# Reading a minibinder interface on a Telluria group adhesin E-like protein

The target is a surface-adhesin protein E-like domain-containing protein from the Telluria group, possibly just one domain of it.

Target sequence: MKTAVLMLALAPCVALAGPWTTVAKDKDSTLLLDNKSVRKGDEGRKAWTMETFRKPQTAPDGKMYLSVRSLHLYACDAGTRTLLSQTFHADVLGKGEPVGTFKYEAYDPETIAPDSLQEKAWQAVCKKR

Starting minibinder, 94 residues: SEEEELRRFLREVLRELEEFIEAAKEMDPEELKREIKKFSKRLYKKVKEEKKKMKDDSVYRKLSQVKIHLHVAYQFEDLQVLKILASLVESYLA

The two are predicted to dock like this:
């Protein structure tokens, strides 16, 4: 019993090895936030998130990746986010060689759906003023 | 179900992609650039509207991938991105 509790406590401590905090999961992916990356500006808050996957994914240039770091602008009052940039990585958790970077121009703001994985990231970015 | 609606929608997306890719073979380079932007923008708007209907995270993520690929094709005027997208949509339908 005490050993099982210690095992659970050690799992959160392993997450201290990098800047990424898990904010949500589903069966295929984990969504993480770099809390230190959050920057306030006139248009909202910018922050880096990461998605890491159990199975390989395909980037727009056709290269395979297991994780992607994404820069979003969160319009906290409007409840939207705008994708600004992505860097794709060959391995999970942003590890391995970066396989490509895309910078997006005039990508449309997206409404953040209630109860979605992305709402958890939005809450972490926007709700702590 | 949202999964059944996704599959119906993606079958139509794939049909449009395959038709455009075939038509692209007859275009000169300047015509191709204009037509890629026009096609990608039009299909992007359809995907954007379909995404608004969806609450399931798996369905939403797949539509997000389709939407991002269309934006990349639009922004970079790149036919190869549309071909990659067609393969991706096929894999979602498999």
């Amino acid at each position: 019993m005490k050993t099982a509790v210690l095992m659970l406590a050690l799992a959160p401590c392993v997450a201290l090895a990098g800047p990424w905090t898990t904010v949500a999961k589903d069966k295929d992916s984990t969504l993480l936030l770099d809390n230190k990356s959050v920057r306030k500006g006139d248009e909202g808050r910018k922050a880096w998130t990461m998605e890491t996957f159990r199975k390989p994914q395909t980037a727009p240039d056709g290269k395979m990746y297991l994780s992607v770091r994404s820069l979003h602008l969160y319009a906290c009052d409007a409840g939207t986010r705008t994708l600004l940039s992505q860097t794709f990585h060959a391995d999970v958790l942003g590890k391995g060689e970066p396989v490509g970077t895309f910078k997006y121009e005039a990508y449309d703001p997206e409404t953040i759906a209630p109860d979605s994985l992305q709402e958890k990231a939005w809450q972490a970015v926007c709700k702590k003023r | 179900s949202e999964e059944e609606e996704l599959r119906r929608f993606l079958r139509e997306v794939l049909r449009e992609l395959e038709e455009f890719i075939e038509a692209a073979k007859e275009m000169d380079p300047e015509e191709l650039k204009r037509e890629i932007k026009k096609f990608s923008k039009r299909l992007y708007k359809k995907v954007k509207e379909e995404k608004k209907k969806m609450k399931d995270d798996s369905v939403y993520r797949k539509l997000s991938q389709v939407k991002i690929h269309l934006h990349v094709a639009y922004q970079f005027e790149d036919l190869q991105v549309l071909k990659i997208l067609a393969s991706l949509v096929e894999s979602y339908l498999a």

The site consists mostly of strands and loops. Target F102, Y104 and Y107 form an aromatic stretch with accessible backbone, followed by acidic D108 and E110. The binder also meets the target's P60–G62 loop and a charged patch around D26. Binder helix 3 supplies most of the contacts, supported by helices 2 and 4.

All structures and binding outcomes here are predictions, with no affinity measurements behind them. Each mutant is made from the incumbent, the best design so far, and compared with it. A mutation carries forward only where I say so.

## Helix 3 and its supporting helices

Q65L replaces a helix 3 glutamine that lightly brushes target T58 and Y65. Predicted binding is sharply reduced. Leucine makes similarly faint contact, with target Q57 and Y65, so the contacts explain little. The position may prefer a polar tip that can stay hydrated.

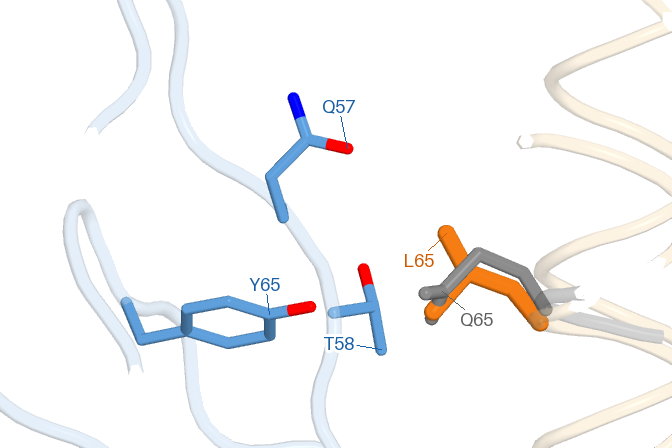
Q65L beside target Q57, T58 and Y65, with the old side chain gray, the new one orange and target residues blue. Dashes in these pictures mark polar contacts in a single prediction; only those that persist from model to model count as bonds in the text.

S58T adds a methyl group to a helix 3 serine that just reaches target K27. Predicted binding is essentially unchanged. Threonine hydrogen-bonds to K27, but such a bond may do little more than replace one to water.

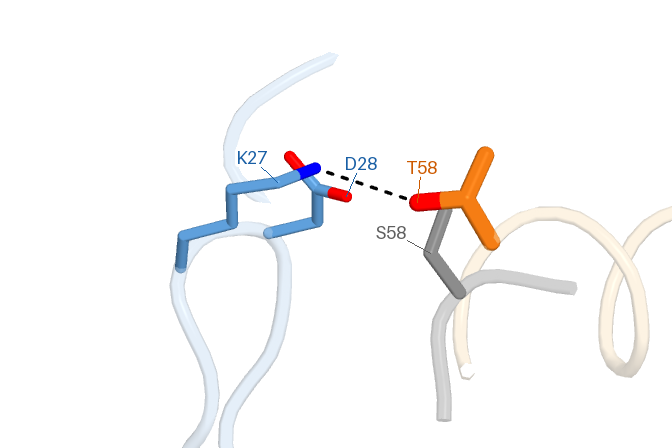
S58T with target K27 and D28.

Binder K67, also on helix 3, rests against target Y107 and forms a salt bridge with E110. K67L leaves predicted affinity about the same. Leucine only grazes those two residues, while other contacts shift: binder K48 gains a hydrogen bond to the target P109 backbone, for example, and binder Y44 loses target Y107. The salt bridge appears dispensable, or its loss is offset.

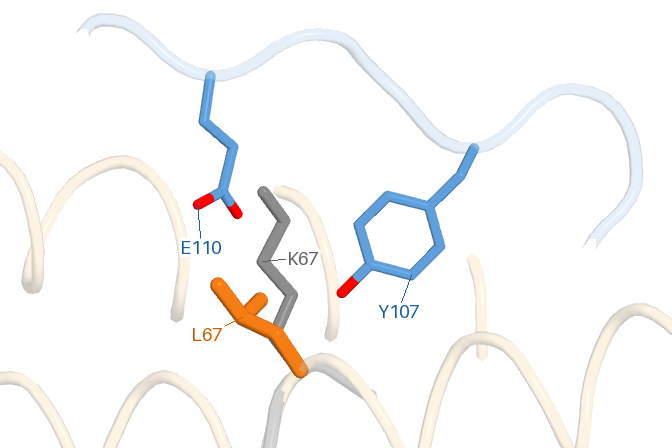
K67L with target Y107 and E110.

On helix 4, I84M changes the residue lying against target D61 and G62. The mutation is computed to be strongly unfavorable. Methionine touches the same pair, so no lost partner accounts for this. Perhaps the stiffer, branched isoleucine fits the loop better.

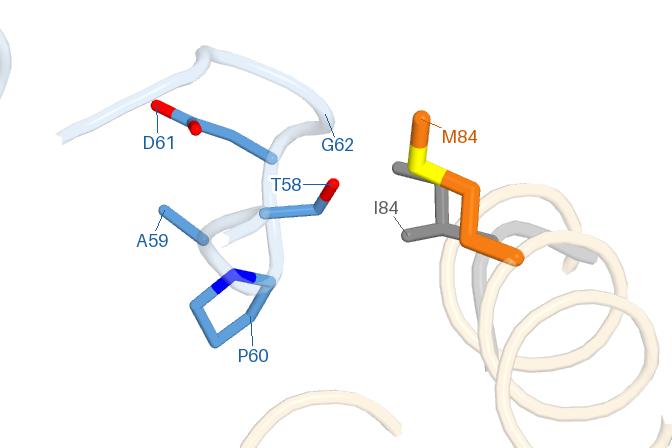
I84M beside target residues T58 through G62.

F39L alters a helix 2 residue that has no persistent contact with the target. Predicted binding holds about level. Leucine makes none either, and the binder's fold presumably accepts both hydrophobic side chains.

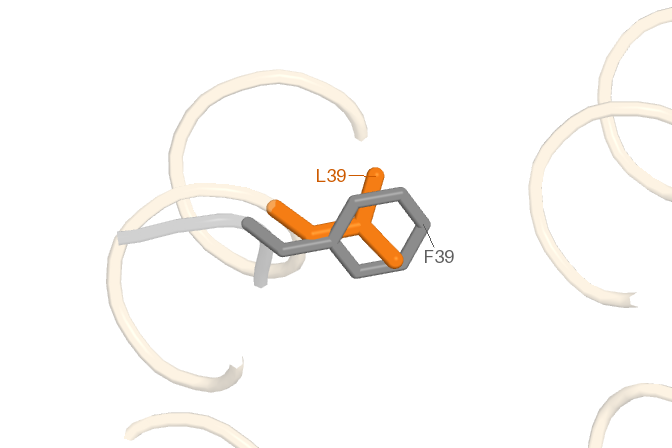
F39L, with no target residue near enough to draw.

## Along the aromatic stretch and acidic loop

H71K replaces a helix 3 histidine that sits against target Y104 and Y107 and hydrogen-bonds to the E105 backbone. Predicted affinity decreases. Lysine keeps only the Y104 contact. A flexible chain probably cannot match a ring that offers both a flat face and a well-aimed hydrogen bond.

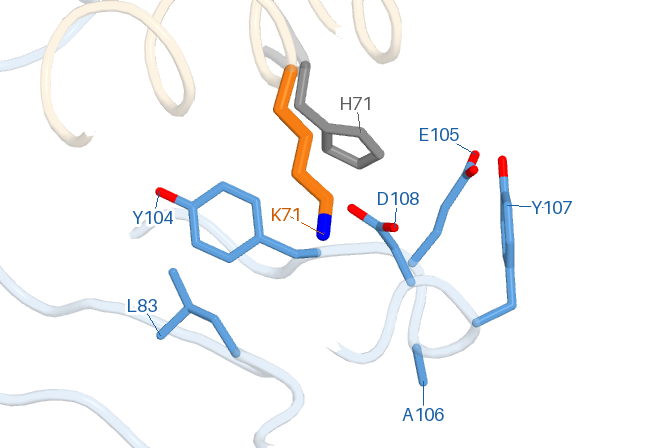
H71K with target L83 and Y104 through D108.

K67A shortens the lysine that contacts target Y107 and pairs with E110. Predicted binding is improved, and this mutant becomes the incumbent. Alanine hardly reaches Y107, but binder Y60 now hydrogen-bonds to target E110, and binder R61 forms a salt bridge with target E51. Since leucine also removes the charge without benefit, small size is the likelier cause, perhaps letting neighbors settle against the target.

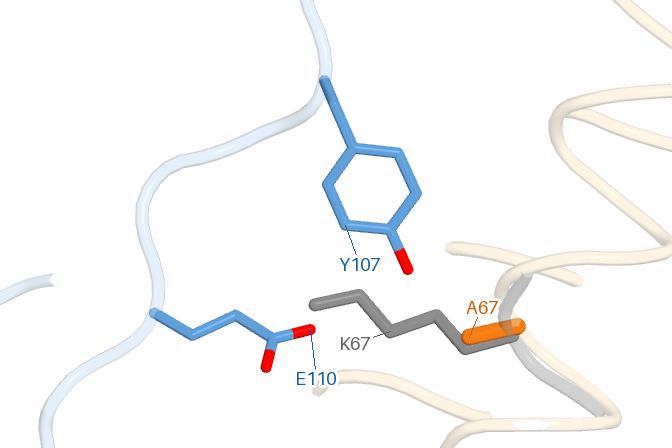
K67A with target Y107 and E110.

V72Y enlarges a helix 3 valine nestled among target P60, F102 and Y104. Predicted affinity decreases steeply. Tyrosine retains P60 and F102 but loses Y104, and the bond from binder Y60 to target E110 disappears. The ring is probably too large for this space and displaces the helix.

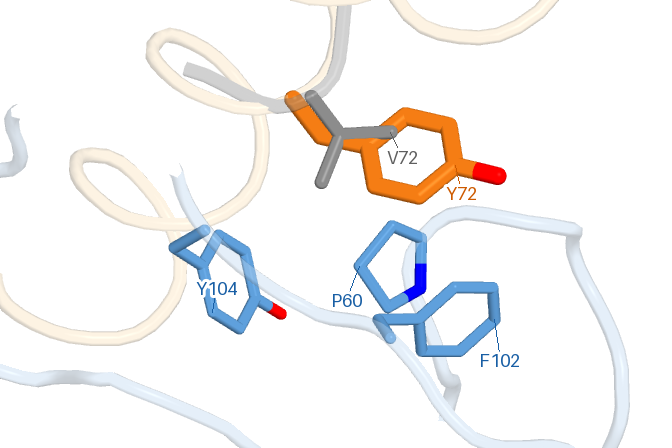
V72Y among target P60, F102 and Y104.

On helix 2, Y44K replaces a tyrosine lying against target Y107 and D108. The change is computed to be favorable, and it joins K67A in the incumbent. Lysine has no lasting target contact, and binder V72 loses its contact with target Y104, so the contacts do not explain the gain. A positive charge near the acidic loop might help from a distance.

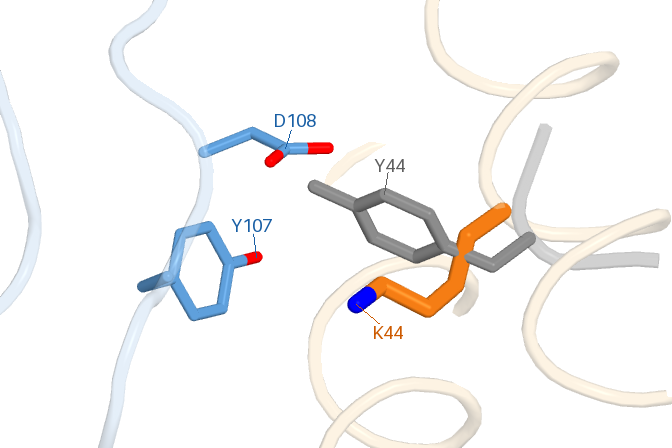
Y44K with target Y107 and D108.

K48R changes a helix 2 lysine that, in this incumbent, hydrogen-bonds to the target P109 backbone. There is little change in predicted binding. Arginine lies against target D108 instead, suggesting that either long cation suits this edge.

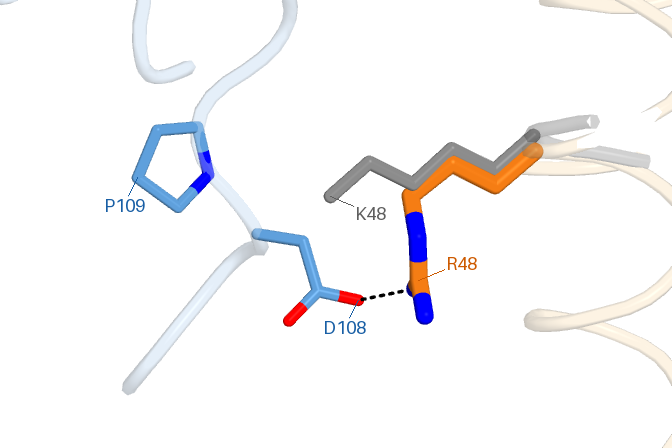
K48R with target D108 and P109.

Binder Q75 on helix 3 hydrogen-bonds to the backbone of target K103 and E105 while resting against Y104 and E105. With Q75E, predicted binding is greatly reduced. Glutamate keeps the E105 backbone bond, loses the one to K103 and brings negative charge close to E105. The likely costs are repulsion and the loss of the amide's hydrogen-bond donor.

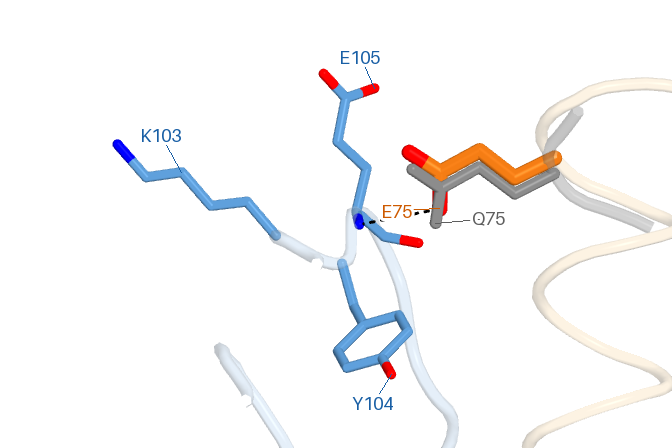
Q75E with target K103, Y104 and E105.

Q75T puts a short, neutral residue in place of that same backbone-binding glutamine. This is computed to be highly unfavorable. Threonine makes no sustained target contact, and binder I68 loses target Y107. Being polar and uncharged seems insufficient without glutamine's reach.

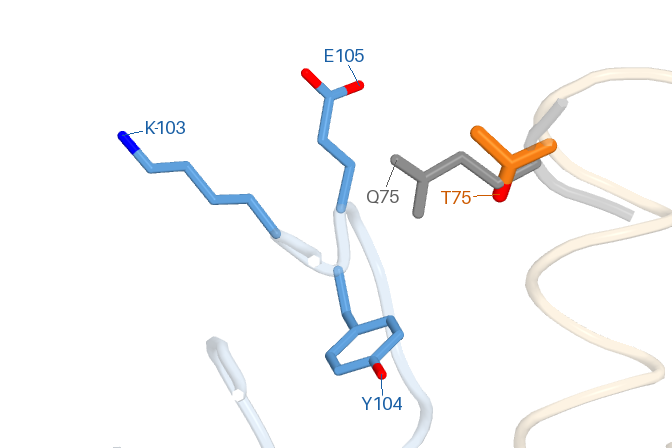
Q75T with target K103, Y104 and E105.

## Around the D26 patch and the P60 loop

S58K replaces the serine now skimming target D26, K27 and D28. Predicted affinity is roughly unchanged. Lysine sits near the like-charged K27, binder R61 loses a salt bridge to target D28, and binder D57 no longer rests on target L117. This edge apparently tolerates some rearrangement.

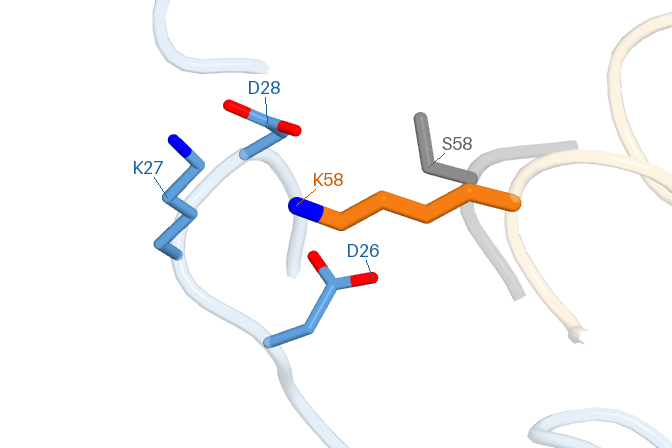
S58K with target D26, K27 and D28.

Q65R changes a glutamine that, in the incumbent, hydrogen-bonds to target Y65. Predicted affinity increases, and the mutation is carried forward. Arginine only brushes target F53, Q57 and Y65. Elsewhere, binder S58 gains a hydrogen bond to target K27, binder H69 gains one to the target T58 backbone, and binder R61 meets target L117, though some other contacts are lost. The benefit may be indirect, and together with the leucine result it suggests a preference for a long, polar side chain.

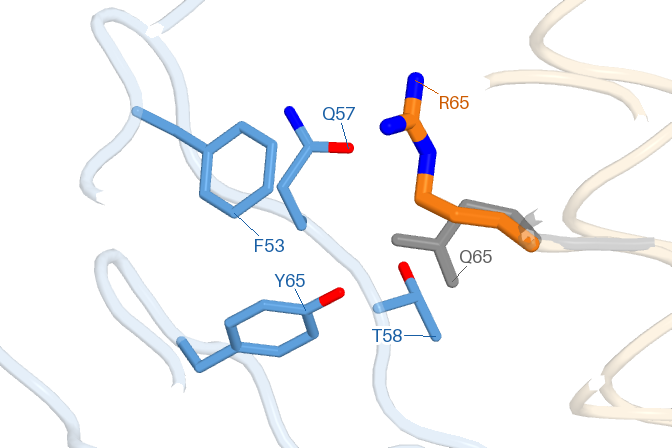
Q65R with target F53, Q57, T58 and Y65.

H69R replaces the helix 3 histidine that bonds to the target T58 backbone and leans on P60. Predicted binding is reduced. Arginine preserves both interactions, but binder S58 loses its hydrogen bonds to target K27 and D28 as other contacts form. The cause is unclear, though the compact ring may make the same contacts with less loss of flexibility.

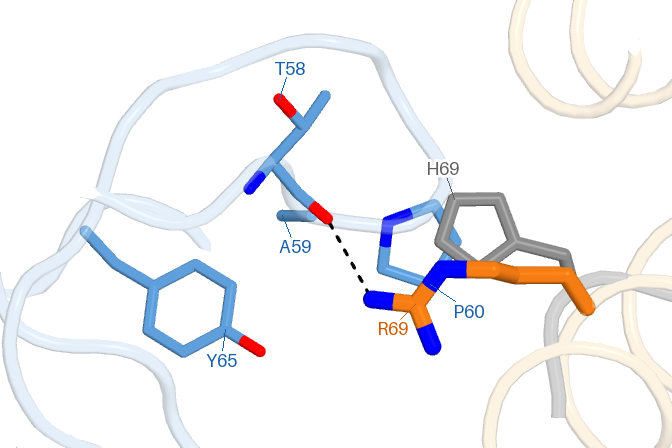
H69R with target T58, A59, P60 and Y65.

## The flanks of the site

Y60R swaps out the helix 3 tyrosine that hydrogen-bonds to target E110. The computed effect is about neutral. Arginine only grazes target A113 and forms no salt bridge with E110. Binder K44 gains contact with target Y107 while binder R61 loses target E51, among other shifts that may cancel out.

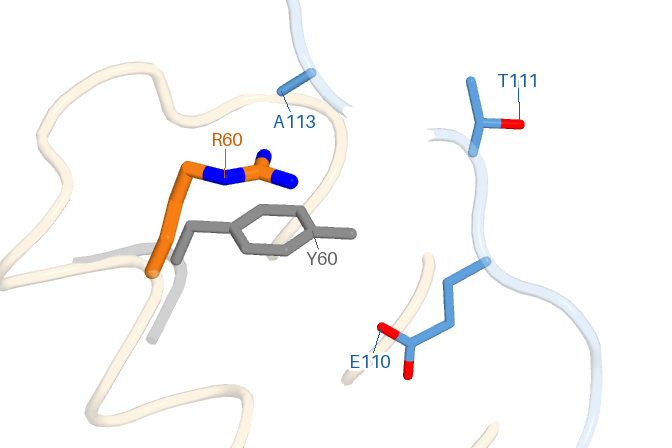
Y60R with target E110, T111 and A113.

I84Q puts an amide where helix 4 rests on target D61 and G62. Predicted affinity decreases. Glutamine keeps only G62. Because hydrophobic methionine also does poorly, isoleucine's branched shape probably matters more than hydrophobicity alone.

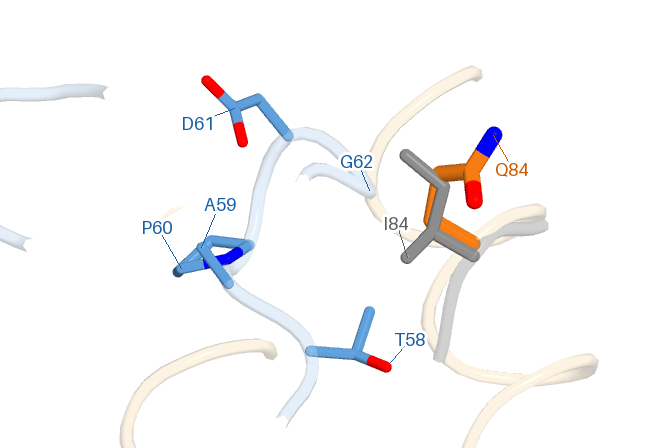
I84Q beside target residues T58 through G62.

L88F enlarges a helix 4 leucine in marginal contact with target T58. Predicted binding is effectively unchanged. Phenylalanine engages T58 no more closely, so its extra surface probably goes unused.

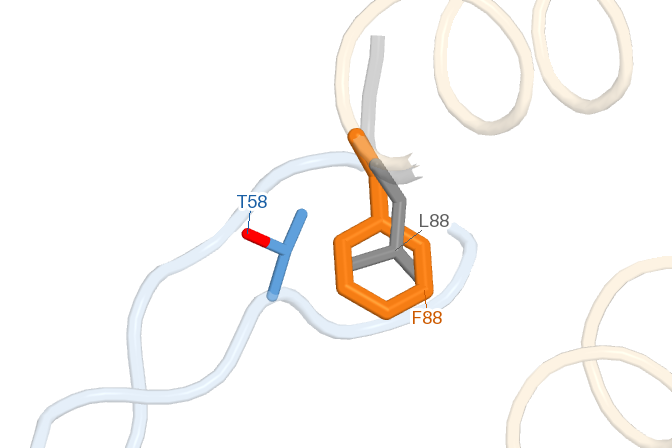
L88F with target T58.

## The interface as a whole

The best design is Y44K+Q65R+K67A, whose predicted binding is greatly improved over the start and whose interface is modelled with confidence.

Final sequence: SEEEELRRFLREVLRELEEFIEAAKEMDPEELKREIKKFSKRLKKKVKEEKKKMKDDSVYRKLSRVAIHLHVAYQFEDLQVLKILASLVESYLA

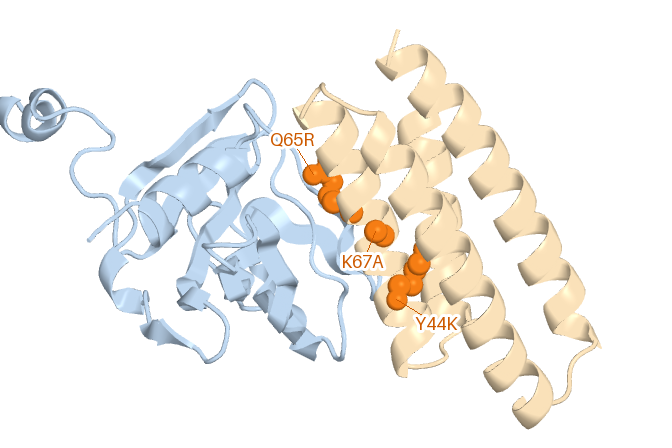
The final complex, with the target pale blue, the binder pale orange and side chains that differ from the start as orange spheres.

The predictions favor a helix 3 that matches the target's aromatic stretch and bonds to its backbone. That calls for glutamine at binder position 75, histidine at 71 and a compact hydrophobe such as valine at 72. Against the target's P60–G62 loop, they favor histidine at binder position 69 and branched isoleucine at 84.

In the final model, binder I68 also rests on target L83 and Y107. Binder R61 pairs with target D26, D28 and E51, while binder K48 and K51 pair with target D108 and E110. Of these positions only 48 is varied, so the others' importance is inferred from structure alone.

Around that core, predicted binding benefits from small alanine at 67, lysine at 44 and arginine at 65. Binder positions 39, 48, 58, 60 and 88 tolerate the substitutions tried. The changes to avoid, by these predictions, are leucine at 65, a bulky ring at 72, an acidic or short residue at 75, and long, flexible replacements at 69, 71 and 84.